Client: The target is a bacterial radical SAM protein: MFRQYPLTLQIEPTRRCNLKCKICMRRNLSDSDSTLSLDDFKEILKCGSFQYVGLHGWGEPLLNPHLFEMITYAESQGIYTNLTTNGTMIENNIDGVFSSGLREIAFGVYDKELFLSVLPHIGNLVDQRDRQGLKLPKIYMDITIFKGSVDHIPELLDLAAELRVDAVILHRLFNVYKVSRSAEYISMKAEKSLVAEAISQAKKKSLNLYLPQRHSLPCKVVKHCIFITAEGKATPCCFLPESYLGDAVKDGVQEIMVSKRYADFVKTMGKHPICSKCRW

The starting minibinder is: RKRTIRLRDKDGEVAARVIEDDDKGFRLFEVNSKLADAIPLDILYQAAERILEGDVDKDEEDIDLSN

Computed backbone of the complex, before any changes:
């Protein structure tokens, strides 16, 4: 089974973040400060085979001062962009969101109290887009499913519909590193029940949902994406940010994707100490 | 590979879609707001279960809600 290059590139604009969310593994990573330069970002993209680039990782993208220049460059090359943000800095960046060519923005739900404070900003962004007659970006709420969130998801879906976001993304917790003892998984039976109820509620509210992926090995993330850290290091997955595959700036993603390191990772993924425990 | 289940009303209009796209890496439930009331709950729960279990054999499937 031969596949061309990934359809999506995920590039971390910076490892810096203005928050210390309990479910985030950032605090357990050795790099906390790197920020990708615009020149290195352009060099990574020059291979030209990508259809999409996701500008997110373990830091807050809006802390990279060149973020919107990166988006505009990628879009000028015919590479469609998406962004995931904690939303705390969005009000000062609305002009960049609408003028950069950004196609999708997702607001991550990591802490209920923080997210409730960001909701008015999401609503304002939707209102300003619609008032200006703009069709882009698509605006999403990105909700992590875990024991601490499951009871609040129905309320969050209602709020998403009231704000008129374009979709809600439901995805599984990743906590294989056990970065927070309070971030507990729910059972697969509980997840099935939650997803079925979310679909019923989305029907009633005319809300679109992105659902959790079916988990498999080799996983769909590796089939669709390669992750590049704020240092320019290629890795097989955003949950493996320290699993080096090559230098994306010097070597190029095309070369890395045909490398022995990449092939060995894919071949051995079923026994990988992190992937074998991943539910994503 | 892309698999799509469409829930169609009595007039053949798509009331909802479920899309699983392995190449783009997503699974999406879309609903047509004007036709949402046409979706019986039992059919919705059955479609949800098939999607969650991966019991979608065809690349495209239509479910007629008028039955």
């Amino acid at each position: 089974m031969f596949r061309q290059y990934p359809l999506t590139l995920q590039i971390e604009p910076t490892r810096r973040c203005n928050l210390k969310c309990k479910i985030c593994m950032r605090r357990n990573l050795s790099d906390s400060d790197s920020t990708l330069s615009l020149d290195d970002f352009k060099e990574i993209l020059k291979c030209g085979s990508f259809q999409y680039v996701g500008l997110h990782g373990w830091g807050e993208p809006l802390l990279n001062p060149h973020l919107f220049e990166m988006i505009t460059y990628a879009e000028s090359q015919g590479i469609y962009t998406n962004l995931t943000t904690n939303g705390t800095m969005i009000e000062n960046n609305i002009d960049g969101v609408f003028s950069s060519g950004l196609r999708e923005i997702a607001f991550g739900v990591y802490d209920k109290e923080l997210f409730l404070s960001v909701l008015p900003h999401i609503g304002n962004l939707v209102d300003q887009r619609d008032r200006q007659g703009l069709k882009l970006p698509k605006i999403y709420m990105d909700i992590t499913i875990f024991k601490g969130s499951v009871d609040h998801i129905p309320e969050l879906l209602d709020l998403a519909a009231e704000l008129r976001v374009d979709a809600v993304i439901l995805h599984r917790l990743f906590n294989v590193y056990k970065v927070s003892r309070s971030a507990e998984y729910i059972s697969m039976k509980a997840e099935k029940s939650l997803v079925a109820e979310a679909i019923s509620q989305a029907k009633k509210k005319s809300l679109n949902l992105y659902l959790p992926q079916r988990h498999s090995l080799p996983c769909k993330v590796v089939k669709h994406c390669i992750f590049i850290t704020a240092e320019g290091k290629a890795t097989p997955c955003c949950f493996l940010p320290e699993s080096y595959l090559g230098d994306a700036v010097k070597d190029g993603v095309q070369e890395i994707m045909v490398s022995k390191r990449y092939a060995d990772f894919v071949k051995t993924m079923g026994k990988h100490p992190i992937c074998s425990k991943c539910r994503w | 590979r892309k698999r799509t289940i469409r829930l169609r009303d009595k007039d053949g209009e798509v009331a909802a879609r479920v899309i699983e796209d392995d190449d783009k890496g997503f699974r999406l439930f879309e609903v047509n707001s004007k036709l949402a009331d046409a979706i019986p709950l039992d059919i919705l729960y059955q479609a949800a279960e098939r999607i969650l279990e991966g019991d979608v054999d065809k690349d495209e499937e239509d479910i007629d809600l008028s039955n």

Consultant: All structures and effects on binding here come from computed models of the complex, not from measurements.

Client: How does a variant with G25Y, E30H and Y45Q fare? The binder's G25 backbone hydrogen-bonds to target Q213, while E30 and Y45 rest against target N208 and S200.

Consultant: It ranks worse than the start. No reliable binding arrangement emerges, so contacts cannot explain the loss.

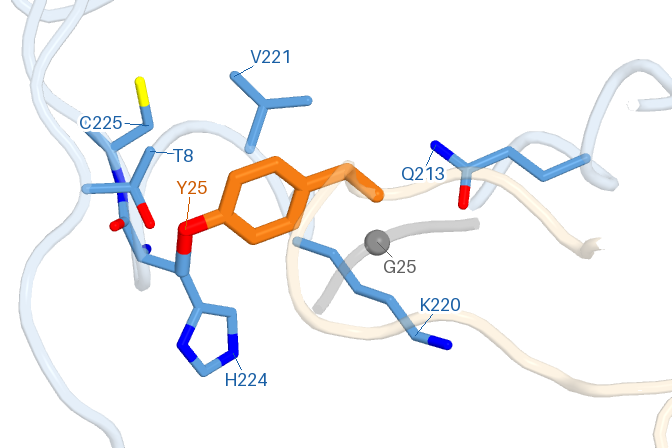
G25Y near target Q213 and V221, with the old side chain gray, the new one orange and target residues blue. Only one of the repeated predictions is pictured each time, with dashes for its possible hydrogen bonds; a bond that most other predictions lack is treated as absent in the text.

Client: What about L28H, I39F and V56D? L28 lies against target Y210, I39 touches and hydrogen-bonds to target K203, and V56 has no lasting contact.

Consultant: Computed binding goes down, so the start is kept. The binder's placement is uncertain, leaving the cause open.

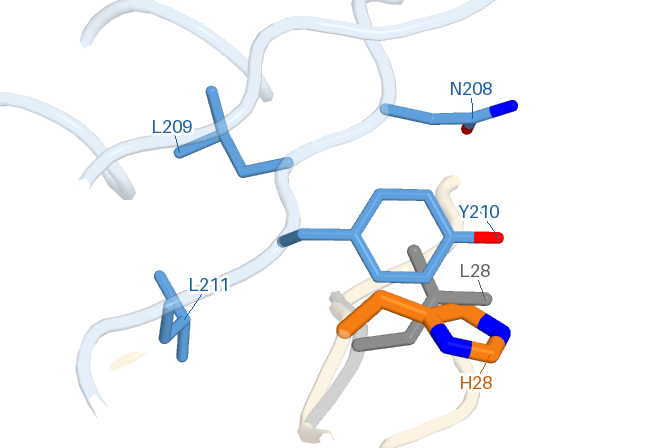
L28H overlaid on the earlier design's pose, beside target Y210.

Client: And E30D, D37E, I39V and E53M? E30 meets target N208, D37 grazes target K203, I39 holds that same lysine, and E53 forms a salt bridge with target K192.

Consultant: The predicted effect is negative. Again the model settles on no dependable complex, and no single substitution can be blamed.

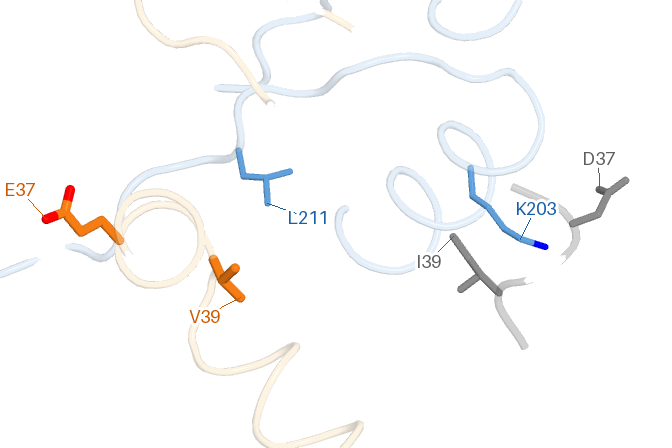
I39V and D37E overlaid on the earlier design's pose, with target K203 and L211.

Client: What happens with K24F, Y45Q and A48Y? K24 brushes target Y52 and H224, Y45 leans on target S200, and A48, in the binder's helix, just reaches target I199.

Consultant: This ranks better and becomes the best design so far. F24 contacts target L7, Q45 hydrogen-bonds to the backbone of target A196, and Y48 covers target V195, I199 and L211. Burying that hydrophobic patch, which alanine hardly reaches, plausibly helps, though the substitutions are not separated.

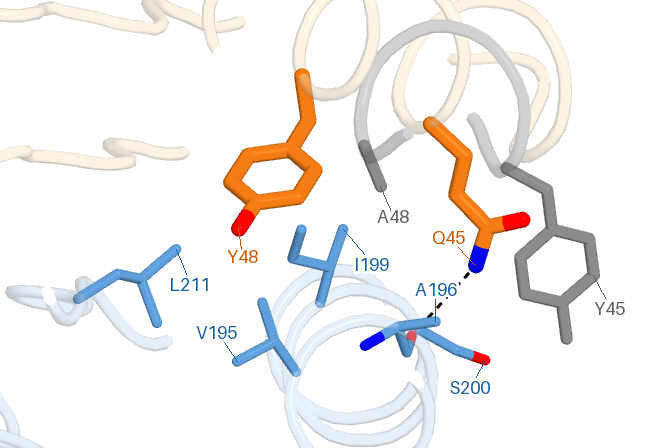
Y45Q and A48Y with target V195, A196, I199 and L211.

Client: On that design, what do G25H, R27A and V31I do? G25 now only skims target Q213. R27 pairs backbones with target L211, touches Q213 and hydrogen-bonds to P212, close to target R214. V31 contacts target S206 and N208.

Consultant: They bring a large predicted gain and are carried forward. H25 pairs backbones with target Q213 and nestles against V221 and W280. A27 keeps the backbone bond to target L211, and I31 keeps valine's partners. Removing a positive charge beside target R214 and anchoring the binder's loop may both contribute.

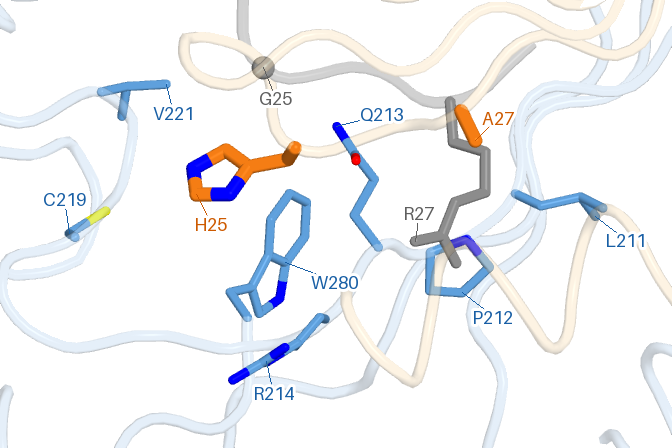
R27A and G25H with target L211, Q213, R214, V221 and W280.

Client: How about H25Q, L28V, S33P and Y48V? H25 has those loop contacts, L28 touches target Y210, S33 grazes target S206, and Y48 spans target V195, I199 and L211.

Consultant: Computed binding goes up, making this the best design so far. Q25 touches target V221 and hydrogen-bonds to W280, V28 retains target Y210, P33 settles against target S206, and V48 keeps target I199. Proline may steady its loop, and a smaller hydrophobic side chain apparently suffices at binder position 48.

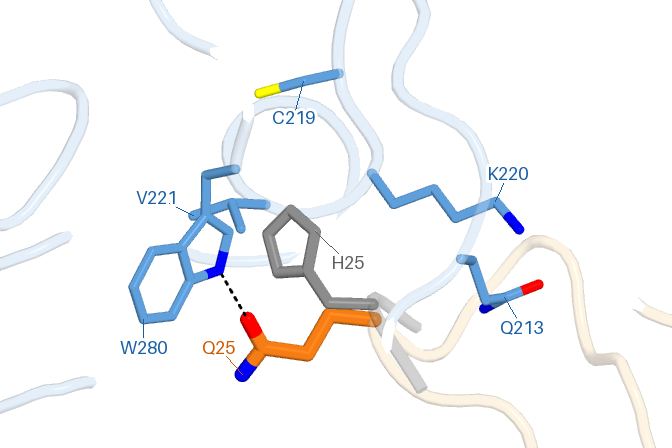
H25Q with target Q213, V221 and W280.

Client: What of D22E, A27F, V28H and I31V? D22 lightly touches target K220 and H224, A27 pairs with target L211, and V28 meets target Y210. I31 lies along target K203, S206 and L207.

Consultant: The variant ranks far worse. F27 presses against target L211 and P212, H28 stays on target Y210, and E22 makes little contact. V31 no longer reaches target K203, and binder Q25 loses both partners. Bulk at position 27 may displace the neighboring loop.

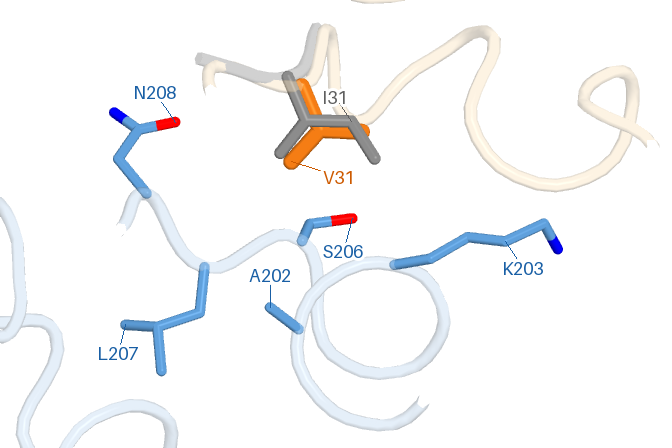
I31V beside target K203, S206 and L207.

Client: And D21E, Q45L, V48E and L52I? Q45 hydrogen-bonds to target A196 and, like V48, contacts target I199. D21 brushes target Q213 and K220, and L52 skims target V195, P212 and R214.

Consultant: The predicted loss is large, with no trustworthy pose to inspect. Placing a charged glutamate against the target's hydrophobic patch could be costly, but that is only an inference.

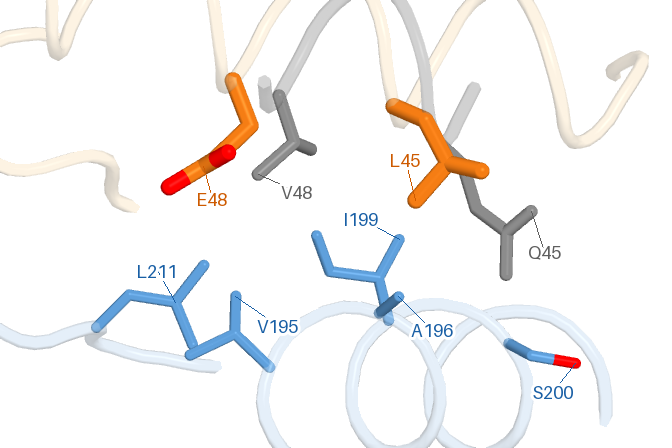
Q45L and V48E with target V195, A196 and I199.

Client: How do D22E, A36P, R50K and E53D compare? The A36 backbone hydrogen-bonds to target K203. D22 grazes target K220 and H224, E53 now only grazes target K192 and R214, and R50 has no stable partner.

Consultant: They rank worse than the best design so far. D53 gains a salt bridge to target K192, E22 and K50 add little, and P36 loses the bond to target K203. Proline's restricted backbone may suit this spot poorly.

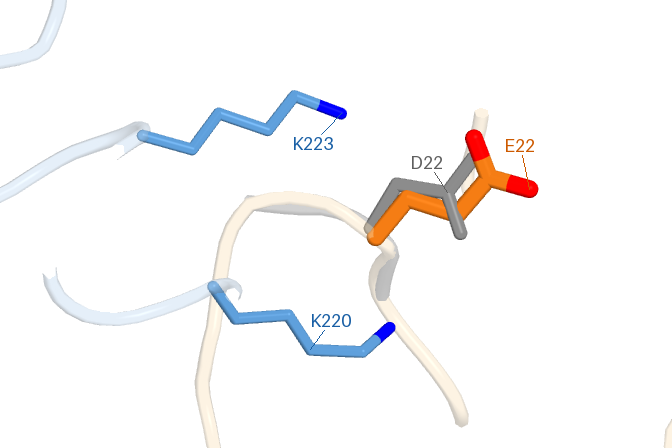
D22E near target K220 and K223.

Client: What about D22W, Q25H and E49W? D22 is at the fringe, Q25 engages target V221 and W280, and E49 forms a salt bridge with target K192.

Consultant: Computed binding drops sharply. W22 lies on target K220 and W49 on target K192 and V195, without the salt bridge. H25 bonds to the backbones of target Q213 and V221, while binder D23 and F24 lose contacts. Histidine also appears in an earlier predicted gain, so the tryptophans or a rearranged loop may matter more.

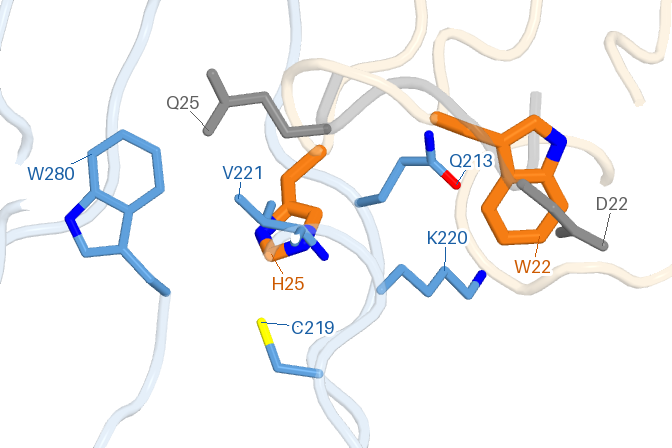
Q25H and D22W with target Q213, K220 and V221.

Client: And E20Q, D21A and V28A? E20 pairs its charge with target K220, D21 is marginal, and V28 sits against target Y210.

Consultant: The predicted effect is strongly negative. Q20 trades the salt bridge for a hydrogen bond to target Q213, A21 stays marginal, and A28 still touches target Y210. Losing the charge pair and offering the tyrosine less surface are both plausible causes.

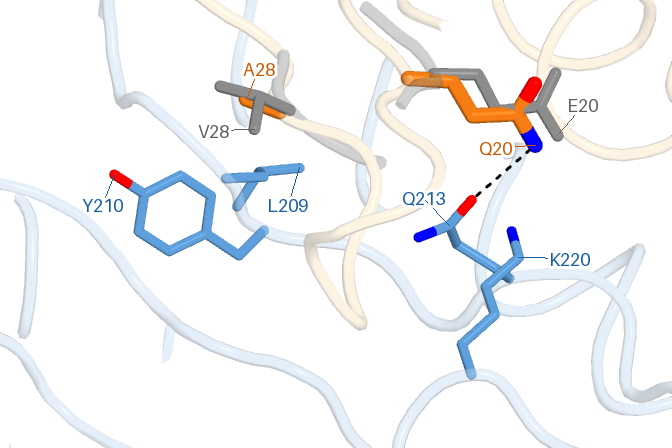
E20Q and V28A with target Y210, Q213 and K220.

Client: What do F26L, F29L and E53S give? F26 sits among target I169, H171, Y210 and L211, and F29 against target I199, A202 and L209. E53 hardly makes contact.

Consultant: They give a predicted loss. L26 keeps only target Y210, L29 loses target A202, and S53 remains peripheral. Leucine probably fills these sites less fully than an aromatic ring.

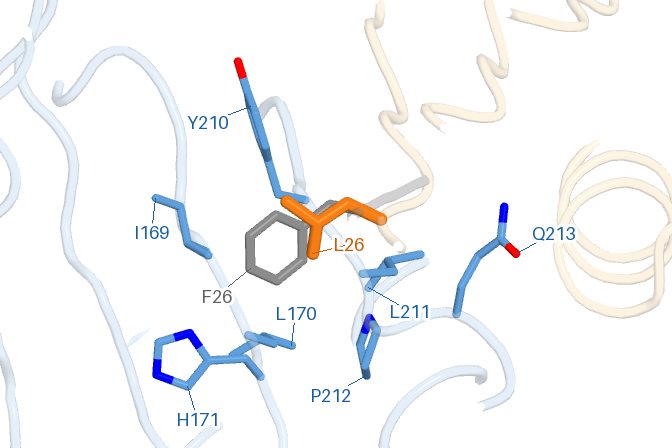
F26L with target I169, H171, Y210 and L211.

Client: How about D21N, D22P and F26S? Both aspartates lie loosely near target K220, while F26 has its cluster of contacts and a backbone bond to target Q213.

Consultant: This variant ranks worse. All three new residues make only glancing contact, and binder F24 lets go of target Y210 and Q213. As with leucine, the missing ring at position 26 is a likely factor.

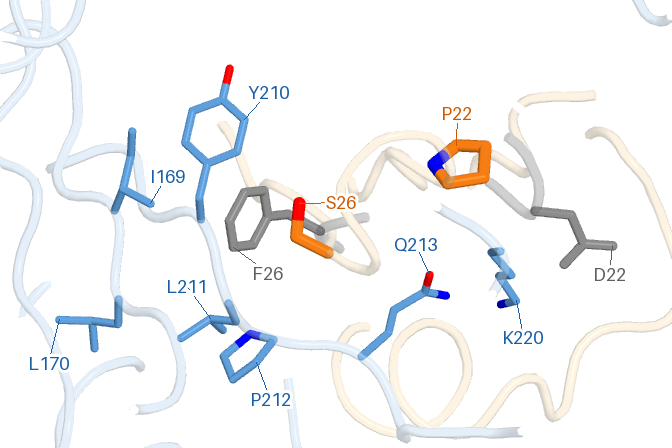
F26S and D22P with target I169, Y210, Q213 and K220.

Client: And R1S, F24M and E49S? R1 has no regular partner, F24 touches target Y210 and bonds through its backbone to Q213, and E49 pairs with target K192.

Consultant: Computed binding is essentially unchanged, and the best design so far stays. M24 keeps the backbone bond but leaves target Y210, and neither serine engages the target. The binder's F24 ring and E49 salt bridge therefore seem dispensable here.

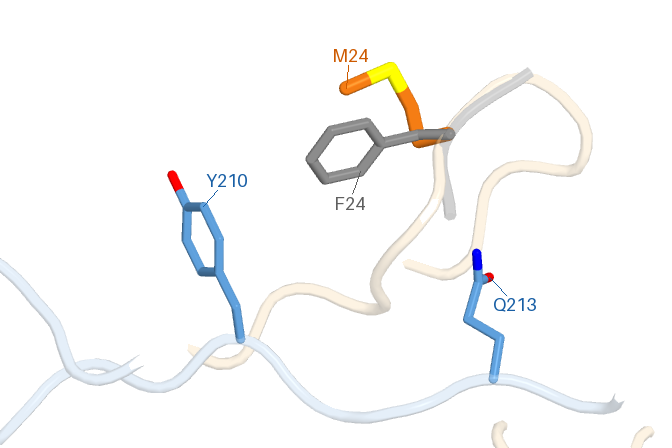
F24M beside target Y210 and Q213.

Client: What happens with E20D, A27R and I31V? E20 pairs with target K220, A27 with the backbone of target L211, and I31 contacts target K203, S206 and L207.

Consultant: Affinity is expected to fall. D20 switches to target Q213 and R214, and V31 loses target K203. R27 adds hydrogen bonds but returns a positive charge beside target R214, so repulsion may offset them.

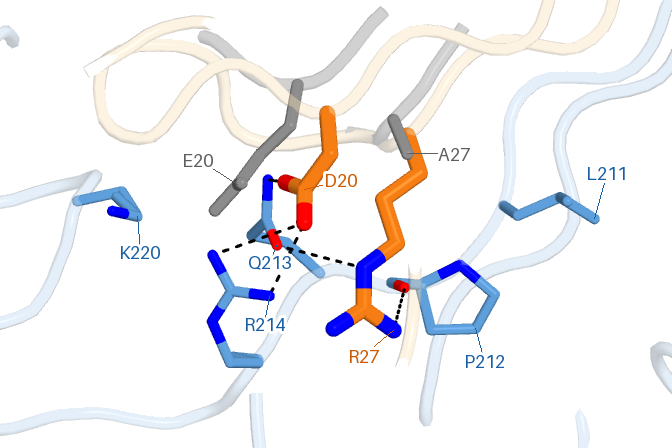
A27R and E20D with target Q213, R214 and K220.

Client: What about A27S, I39L and L44F? A27 and I39 bond through their backbones to target L211 and K203, respectively, and L44 rests on target I199 and K203.

Consultant: The predicted effect is negative. S27 adds a hydrogen bond to target Q213, L39 adds contact with target K203, and F44 keeps leucine's partners. Those contacts do not explain the result, though binder E20, D23 and F24 lose interactions elsewhere.

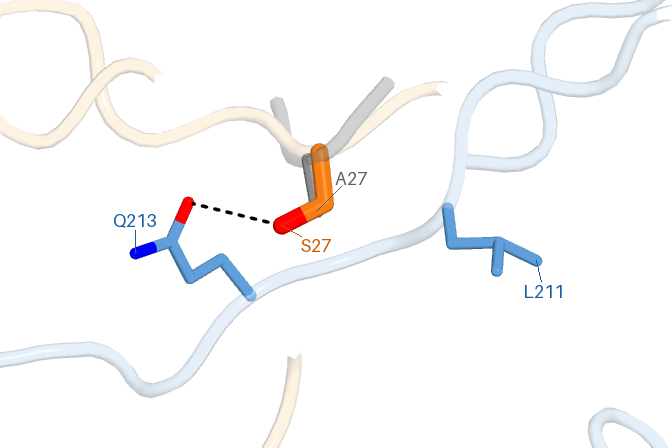
A27S with target L211 and Q213.

Client: And F24K, Q25P and A27F? F24 meets target Y210 and Q213, Q25 holds target V221 and W280, and A27 pairs with target L211.

Consultant: Computed binding goes down. K24 loses target Y210, P25 exchanges glutamine's contacts for a backbone bond to target Q213, and F27 presses on target L211 and P212. Weaker loop anchoring or crowding at position 27 could be responsible.

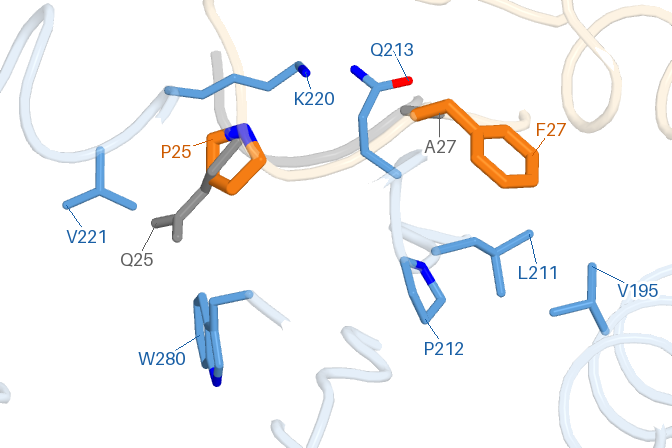
A27F and Q25P with target L211, P212, Q213 and W280.

Client: Which design ranks highest overall?

Consultant: The one carrying K24F, G25Q, R27A, L28V, V31I, S33P, Y45Q and A48V. It ranks far better than the start, and its interface is predicted with confidence.

Its sequence is: RKRTIRLRDKDGEVAARVIEDDDFQFAVFEINPKLADAIPLDILQQAVERILEGDVDKDEEDIDLSN

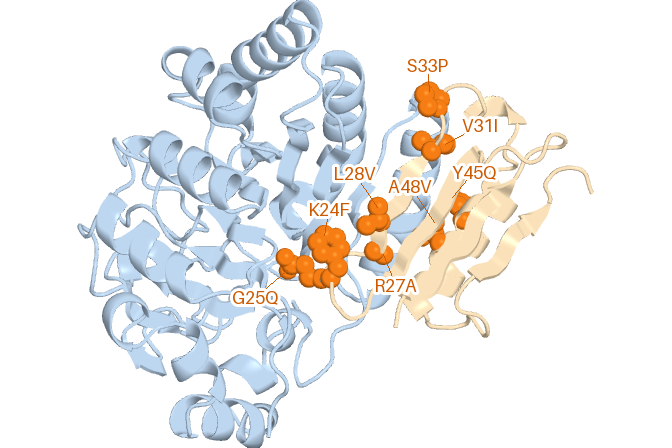
The whole final complex, with the target pale blue, the binder pale orange and side chains that differ from the start as orange spheres.

Client: What does this target want from a binder?

Consultant: The predictions favor a binder strand whose backbone at positions 27, 29 and 31 hydrogen-bonds to target L211, L209 and N208. Side-chain preferences are inferred from grouped substitutions, but they point to alanine at 27, a hydrophobic residue such as valine at 28 against target Y210, and isoleucine at 31. Phenylalanine suits both 26, near target I169 and H171, and 29, near target I199 and A202.

On one flank, the models favor binder E20 pairing with target K220 and binder Q25 reaching target V221 and W280. On the other, they favor hydrophobic helix residues at 44 and 48 over target I199, with binder Q45 bonding to target A196. Binder positions 24 and 49 look more forgiving.

The predictions argue against bulk or positive charge at binder position 27, smaller side chains at 26, a negative charge at 48, and extra contacts that come at the expense of the loop at 23 to 26.